# Substitutions in a minibinder against a lipocalin-like protein

The surface this binder covers is a stretch of beta strands and neighbouring loops, where acidic and basic side chains mingle with aliphatic and aromatic ones. It belongs to a lipocalin-like domain-containing protein from a Chitinophagaceae bacterium.

The target sequence: MKQKIVFVLITITISTFCYSQCDKKIVLAATGVEVLDDNNDVKIKDTERVTTINYDSKVIEVITENNTRHGTIDSIYCNWKIPFKEGKTFIRGKLSFENGDQWVIKLTINGKDGKLTLLADMEHPDANKMLFVLNKFEESK

The starting design, a helical minibinder of 64 residues: MKKRRKLTKEEEERLLKALIAEMKRRGESEKEIRRAERYVKAGDYAMYLKAYGVDLEEALRAAQ

The two are predicted to dock like this:
């Protein structure tokens, strides 16, 4: 045994998992939302709130029944084993509101076990996380 | 299914008064009340009204 081997195995597998989703125009949609409290428990469940989000690598548009909000994307990361079905997208950006407010947002799209979800997390103490079960997630061209 | 209308600032204040009263009646914390205010001011009032059983037209009328 002794001083024979000090081996650091670093295997960098450069997988060109196609990042095509991060450079495409995407639409996602949900019919419903869960508003989470600080313990990540569901505080409000609304099964009728319709949400549509359109984005590409630079801009994002969030459409709800009462308003449409526009924003910019600061960073976007995609890691999908099966495009649009299994993997994860992380988006950090800013949304602008009609009243002049601008909110920093983090969006996590997760696909696993045949379920697609979006977690919307605003970096503000007076904002709840919102969880959506998606019924649409696809390239919009 | 339908688009909720935008509220005037006066209507928003009346709605918030009714919503906050109901939230306080249910023992909601000041933190949760501030969160509700933020969502209502951002235009996301419908889910709060539904969750707390607040009728929009009744709330606007009662504040006359």
């Amino acid at each position: 045994m002794k001083q024979k081997i000090v081996f650091v195995l670093i295997t960098i597998t450069i997988s060109t998992f196609c990042y095509s989703q991060c450079d495409k125009k995407i639409v996602l949609a949900a019919t419903g939302v869960e508003v989470l409290d600080d313990n990540n428990d569901v505080k409000i469940k609304d099964t009728e709130r319709v949400t549509t989000i359109n984005y590409d690598s630079k801009v994002i548009e969030v459409i709800t029944e009462n308003n449409t909000r526009h924003g910019t994307i600061d960073s976007i990361y995609c890691n999908w084993k099966i495009p649009f079905k299994e993997g994860k997208t992380f988006i950090r950006g800013k949304l602008s509101f009609e009243n002049g407010d601008q909110w920093v947002i983090k969006l996590t799209i997760n696909g696993k076990d045949g379920k697609l979800t979006l977690l919307a997390d605003m970096e503000h103490p007076d904002a709840n996380k919102m969880l959506f079960v998606l019924n649409k997630f696809e390239e919009s061209k | 299914m339908k688009k909720r209308r935008k509220l005037t600032k006066e209507e928003e204040e009346r709605l918030l008064k009714a919503l906050i009263a109901e939230m306080k009646r249910r023992g909601e914390s000041e933190k949760e009340i501030r969160r509700a205010e933020r969502y209502v001011k951002a235009g996301d009032y419908a889910m709060y009204l539904k969750a707390y059983g607040v009728d929009l037209e009744e709330a606007l009328r009662a504040a006359q």

Nothing here is measured; every structure and every effect on binding is a prediction. Each variant makes one substitution in the working design, meaning the best design so far.

## Glutamate in place of Asp44

If the working design takes glutamate in place of Asp44, which way does predicted binding move? Downward.

Asp44 sits in the loop between the binder's second and third helices and forms salt bridges with the target's Arg49 and Arg69. With glutamate, the binder cannot be placed reliably on the target. The charge is unchanged, so the extra methylene may be a poor fit here.

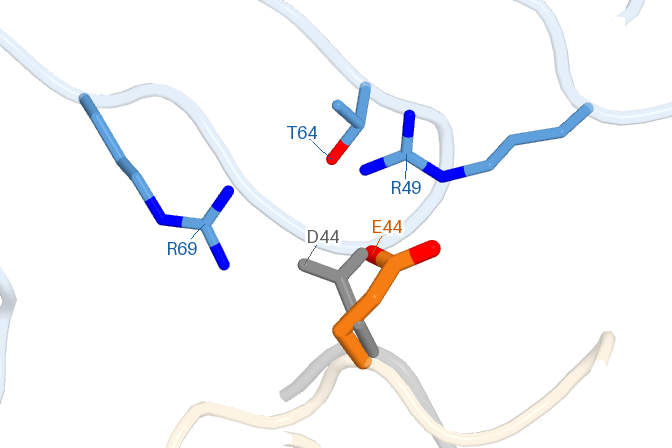
Glutamate (orange) in place of Asp44 (gray), overlaid on the earlier pose, with target residues Arg49, Thr64 and Arg69 in blue. In every panel, a dashed line is a polar contact in that particular model; only those that persist from model to model count as bonds in the text.

## Leucine in place of Met47

Does leucine in place of Met47 do anything to binding? Yes, it is predicted to weaken it.

Met47, on the third helix, rests against the target's Val35, Asp46 and Met130. The leucine variant yields no trustworthy model of the complex. Both residues are hydrophobic, which suggests that this spot prefers a slender, flexible chain to a branched one.

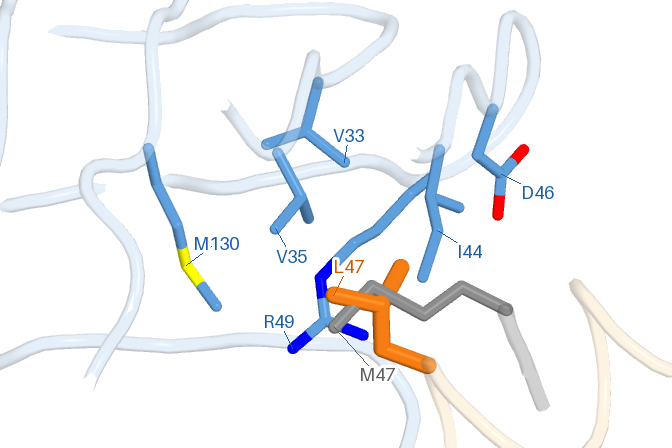
Leucine in place of Met47, with target residues including Val35, Asp46 and Met130.

## Arginine in place of Tyr52

Should arginine in place of Tyr52 count as a downgrade? Yes, according to the prediction.

Tyr52, also on the third helix, hydrogen bonds to the target's Lys43. With arginine, the binder's position becomes uncertain. Putting a positive charge beside a lysine is a plausible cause.

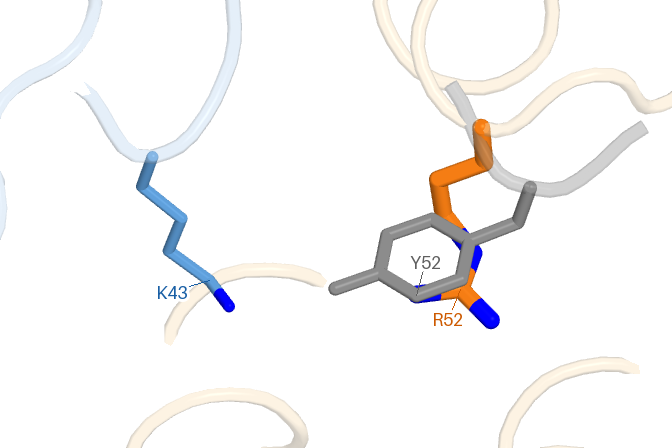
Arginine in place of Tyr52, overlaid on the earlier pose beside the target's Lys43.

## Arginine in place of Lys50

Suppose the binder has arginine in place of Lys50: where does modelled binding go? Sharply upward, and this variant becomes the working design.

From the third helix, Lys50 forms salt bridges with the target's Asp46 and Glu48. Arginine bridges Asp46 and Glu65 while lying against Glu48, probably because its broad guanidinium group spans the acidic cluster better. Elsewhere, the binder's Met1 settles onto the target's Val50, Ile63 and Thr64, while Arg4 loses a backbone hydrogen bond to target Asn66 and Met47 leaves target Met130.

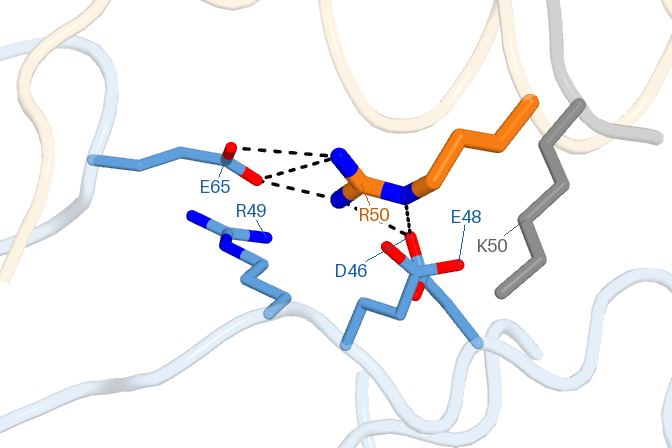
Arginine in place of Lys50, with the target's Asp46, Glu48, Arg49 and Glu65.

## Lysine in place of Arg35

Does lysine in place of Arg35 make any difference? Yes, it strengthens predicted binding, and it is carried forward.

On the second helix, either residue pairs with the target's Asp38 and touches Asp126. Lysine also lies against Ala127 and Asn128, so its slimmer tip may suit that target loop. The binder's Glu32 gains a salt bridge with target Lys43, though it also comes near the like charge of Asp38.

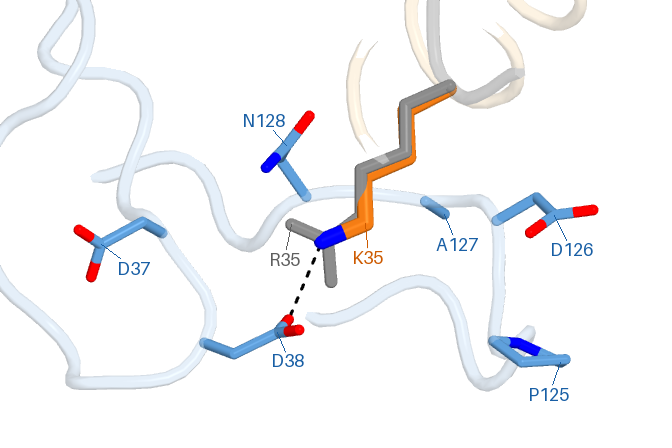
Lysine in place of Arg35, with target residues including Asp38, Asp126, Ala127 and Asn128.

## Leucine in place of Arg50

Is leucine in place of Arg50 a step down from the working design? Yes, the predicted drop is large.

Leucine has no charge with which to replace the salt bridges to the target's Asp46 and Glu65, and no dependable binding arrangement emerges. A hydrocarbon side chain is presumably a poor partner for clustered carboxylates.

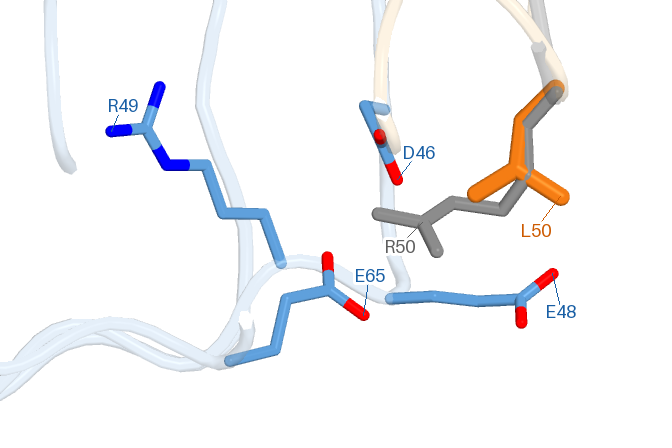
Leucine in place of Arg50, overlaid on the earlier pose near the target's Asp46, Glu48 and Glu65.

## Threonine in place of Tyr45

With threonine in place of Tyr45, which direction does computed binding take? Steeply downward.

Tyr45, early in the third helix, leans on the target's Asn66 and hydrogen bonds to it through its own backbone. Threonine only grazes Asn66, and the binder's N-terminal residues lose contacts with target Thr64 and Glu65. A short, beta-branched side chain may disturb how this end of the helix sits.

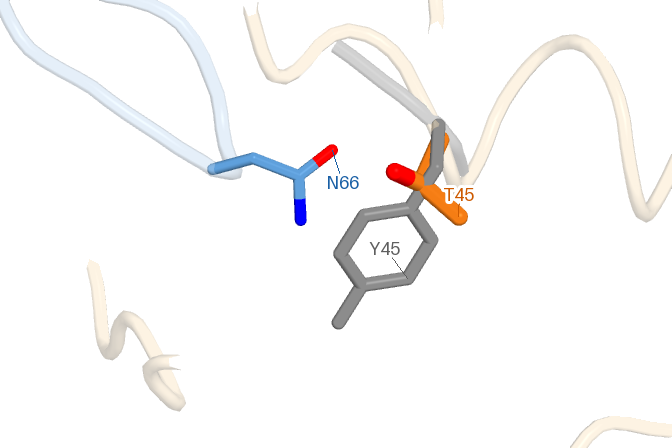
Threonine in place of Tyr45, beside the target's Asn66.

## Valine in place of Lys2

Does valine in place of Lys2 affect binding at all? Not really; the prediction is about the same, and the working design keeps lysine.

Both residues, in the binder's N-terminal loop, merely brush the target's Glu65, so there seems to be little to gain or lose.

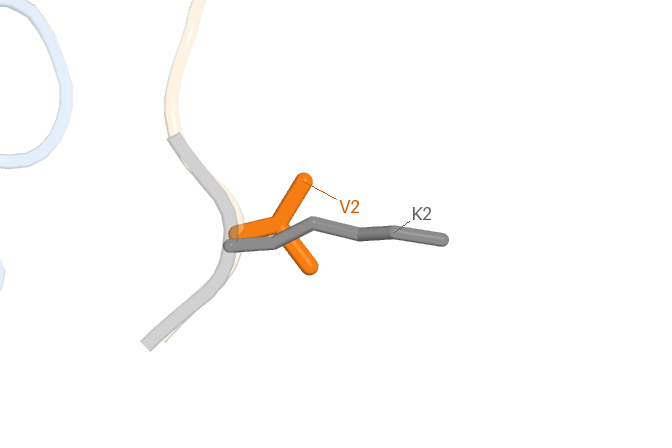
Valine in place of Lys2, with no target residue near enough to draw.

## Lysine in place of Arg4

Would lysine in place of Arg4 be a downgrade? Yes, binding is expected to weaken.

Arg4, in the same loop, holds the target's Glu65 by a salt bridge and a hydrogen bond between backbones, and also touches Asn66. Lysine keeps the Asn66 contact and bonds to target Thr68, but lets go of Glu65. The binder's Met1 and Lys3 lose contacts too, suggesting that arginine helps pin the whole loop down.

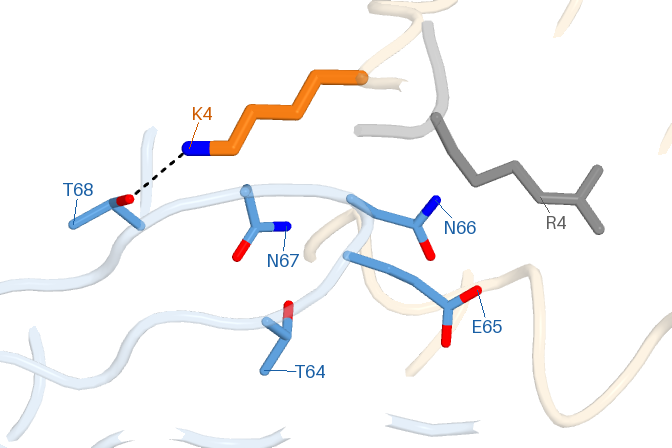
Lysine in place of Arg4, with the target's Thr64 through Thr68.

## Arginine in place of Ala42

If the binder acquires arginine in place of Ala42, where does predicted binding move? Essentially nowhere, so alanine stays.

At the end of the second helix, both residues contact the target's Phe97 and Trp103. The variant adds a hydrogen bond from its backbone to target Arg69, while the binder's Asp44 trades its salt bridge with target Arg49 for a hydrogen bond to Asn67. The gains and the loss may cancel.

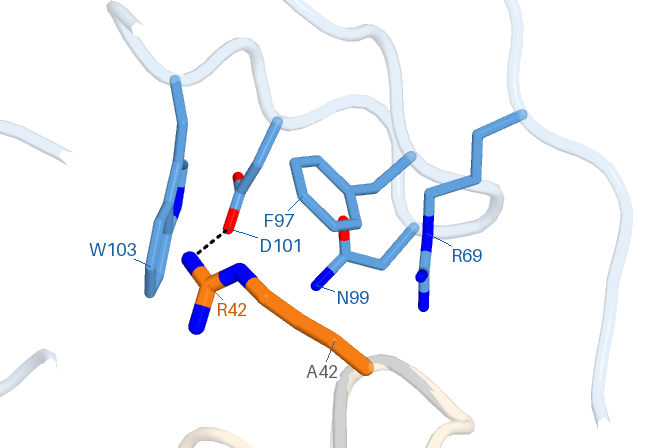
Arginine in place of Ala42, with target residues including Arg69, Phe97 and Trp103.

## Alanine in place of Arg50

Does alanine in place of Arg50 change anything? Yes, it greatly weakens modelled binding.

Alanine makes no lasting contact with the target, so both salt bridges disappear. The binder's Arg4 picks up target Asp46 and Glu48, while Met1 comes away from Val50, Ile63 and Thr64. An arginine supplied from elsewhere apparently does not compensate.

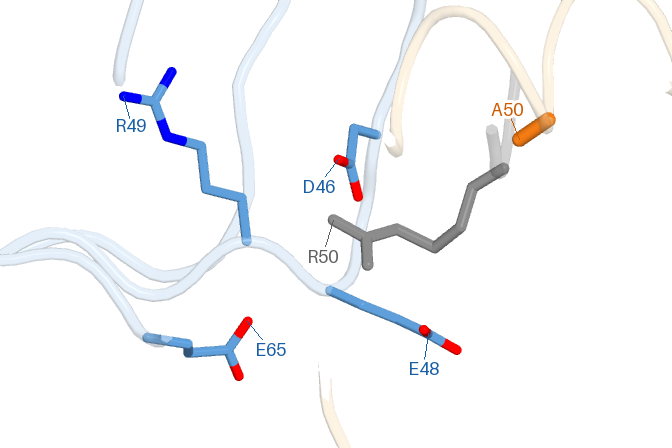
Alanine in place of Arg50, with the target's Asp46, Glu48, Arg49 and Glu65.

## Serine in place of Tyr45

Should we regard serine in place of Tyr45 as a step backward? Yes, its predicted binding is weaker.

Serine preserves the backbone hydrogen bond to the target's Asn66 but not tyrosine's packing, and the binder's Arg4 no longer nestles against target Glu65 and Asn66. The surviving bond may explain why serine costs less than threonine.

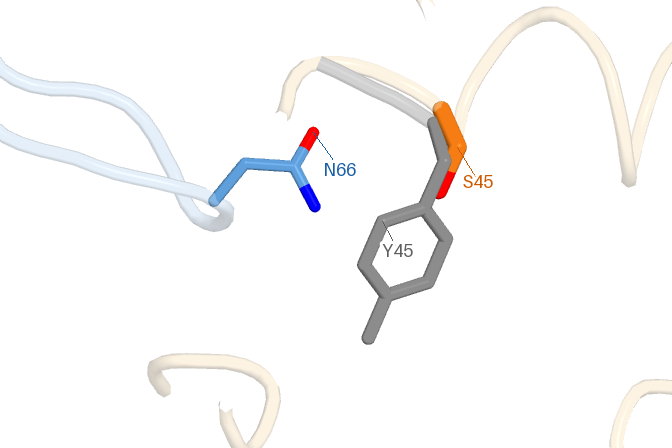
Serine in place of Tyr45, beside the target's Asn66.

## Lysine in place of Arg50

What happens to computed binding with lysine back in place of Arg50? It falls a long way.

Lysine retains the salt bridge to the target's Asp46 but misses Glu65 and Glu48, and the binder's Met1 again loses its packing. This mirrors the earlier exchange and implies that positive charge alone is not enough.

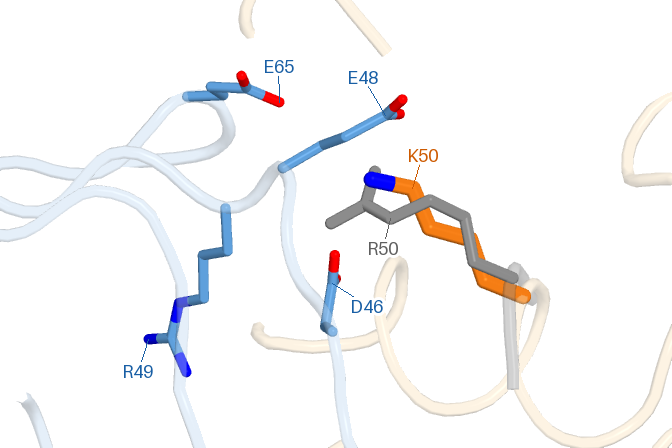
Lysine in place of Arg50, with the target's Asp46, Glu48, Arg49 and Glu65.

## Alanine in place of Tyr45

Does alanine in place of Tyr45 matter to binding? Yes, it is predicted to weaken it severely.

Both the packing and the backbone bond to the target's Asn66 vanish, and the binder's Met1 and Lys3 lose their hold on target Thr64. Alanine suits helices well, so the missing ring, rather than helix stability, looks like the problem shared by all three replacements.

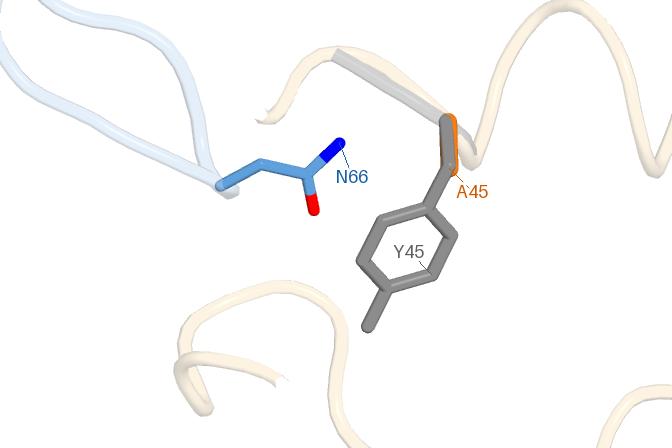
Alanine in place of Tyr45, beside the target's Asn66.

## Isoleucine in place of Arg50

Is isoleucine in place of Arg50 a downgrade? Yes, a major one in the prediction.

With nothing at this position to pair with the target's Asp46 and Glu65, the binder finds no convincing placement. As with leucine, hydrophobic bulk seems unable to stand in for arginine's charge and reach.

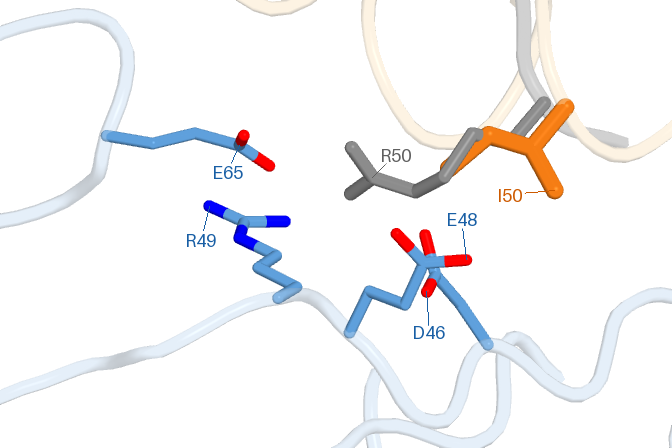
Isoleucine in place of Arg50, overlaid on the earlier pose near the target's Asp46, Glu48 and Glu65.

## Phenylalanine in place of Tyr39

Given phenylalanine in place of Tyr39, which way is binding expected to go? Upward, and the substitution joins the working design.

Tyr39, on the second helix, contacts the target's Trp103, Ala127 and Met130 and hydrogen bonds to the backbone of Asn128. Phenylalanine gives up that bond and sits against target Arg49 and Met130. The binder's Arg34, Asp44 and Met47 gain packing with target Asp126, Asn66 and Met130, respectively. Removing the hydroxyl may free the ring and its neighbours to settle more comfortably.

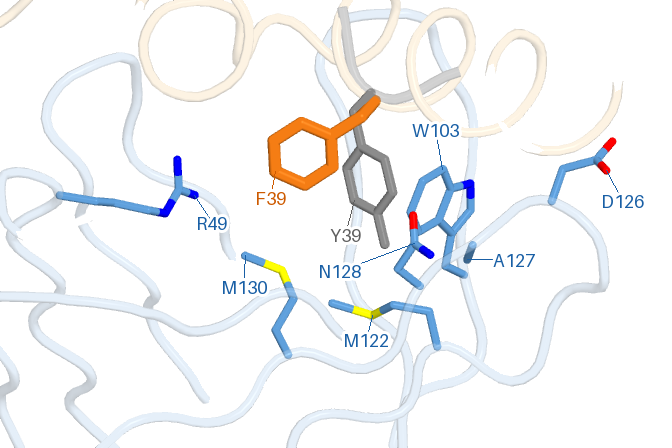
Phenylalanine in place of Tyr39, with target residues including Arg49, Trp103, Asn128 and Met130.

## Glutamine in place of Ala46

Does glutamine in place of Ala46 have any effect? Yes, predicted binding is much weaker.

Ala46, on the third helix, touches the target's Glu65 and bonds through its backbone to Asn66. Glutamine keeps both contacts and adds packing against Asn66. The binder's Phe39, Asp44 and Met47 gain contacts, while Met1 and Lys3 lose some. These mixed changes do not readily explain so large a drop, though the longer side chain may crowd the N-terminal loop.

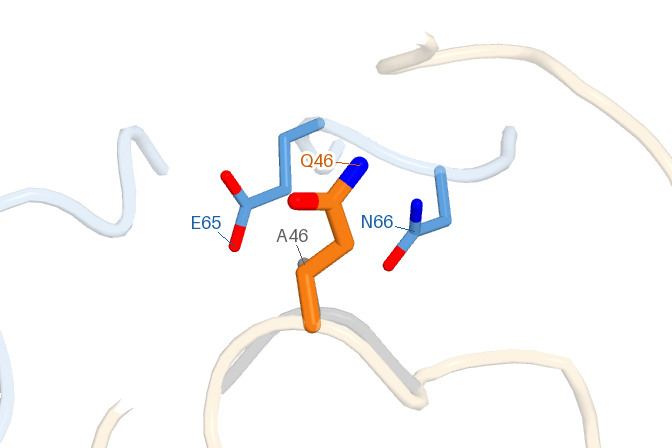
Glutamine in place of Ala46, with the target's Glu65 and Asn66.

## The design with Lys35, Phe39 and Arg50

The best design overall carries lysine in place of Arg35, phenylalanine in place of Tyr39 and arginine in place of Lys50. It is predicted to bind far better than the starting design, and its interface is modelled with confidence.

Its sequence: MKKRRKLTKEEEERLLKALIAEMKRRGESEKEIRKAERFVKAGDYAMYLRAYGVDLEEALRAAQ

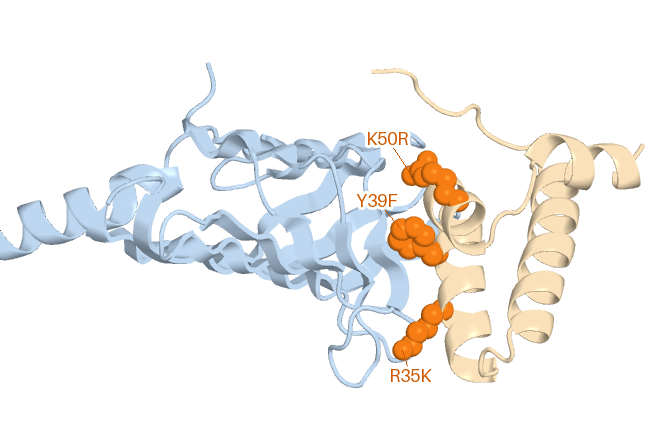
The whole final complex, with the target in pale blue, the binder in pale orange and the side chains that differ from the start as orange spheres.

## What this target wants from a binder

Above all, the predictions favor arginine at binder position 50, facing the target's Asp46, Glu48 and Glu65. Around the target's Glu65 and Asn66, they favor arginine at position 4, a tyrosine ring at 45 and a small alanine at 46. Near target Met130, phenylalanine is preferred at 39 and flexible methionine at 47. Aspartate at 44 suits the target's Arg49 and Arg69, lysine at 35 suits its Asp38, and tyrosine at 52 suits its Lys43. Positions 2 and 42 each tolerate the one alternative tried.

The predictions argue against lysine or nonpolar residues at 50, small residues at 45, glutamine at 46, leucine at 47 and arginine at 52. They also discourage treating residues of like charge as interchangeable: glutamate does worse than aspartate at 44, and lysine does worse than arginine at 4 and 50 but better at 35. On this surface, a side chain appears to need the right length and shape as well as the right charge.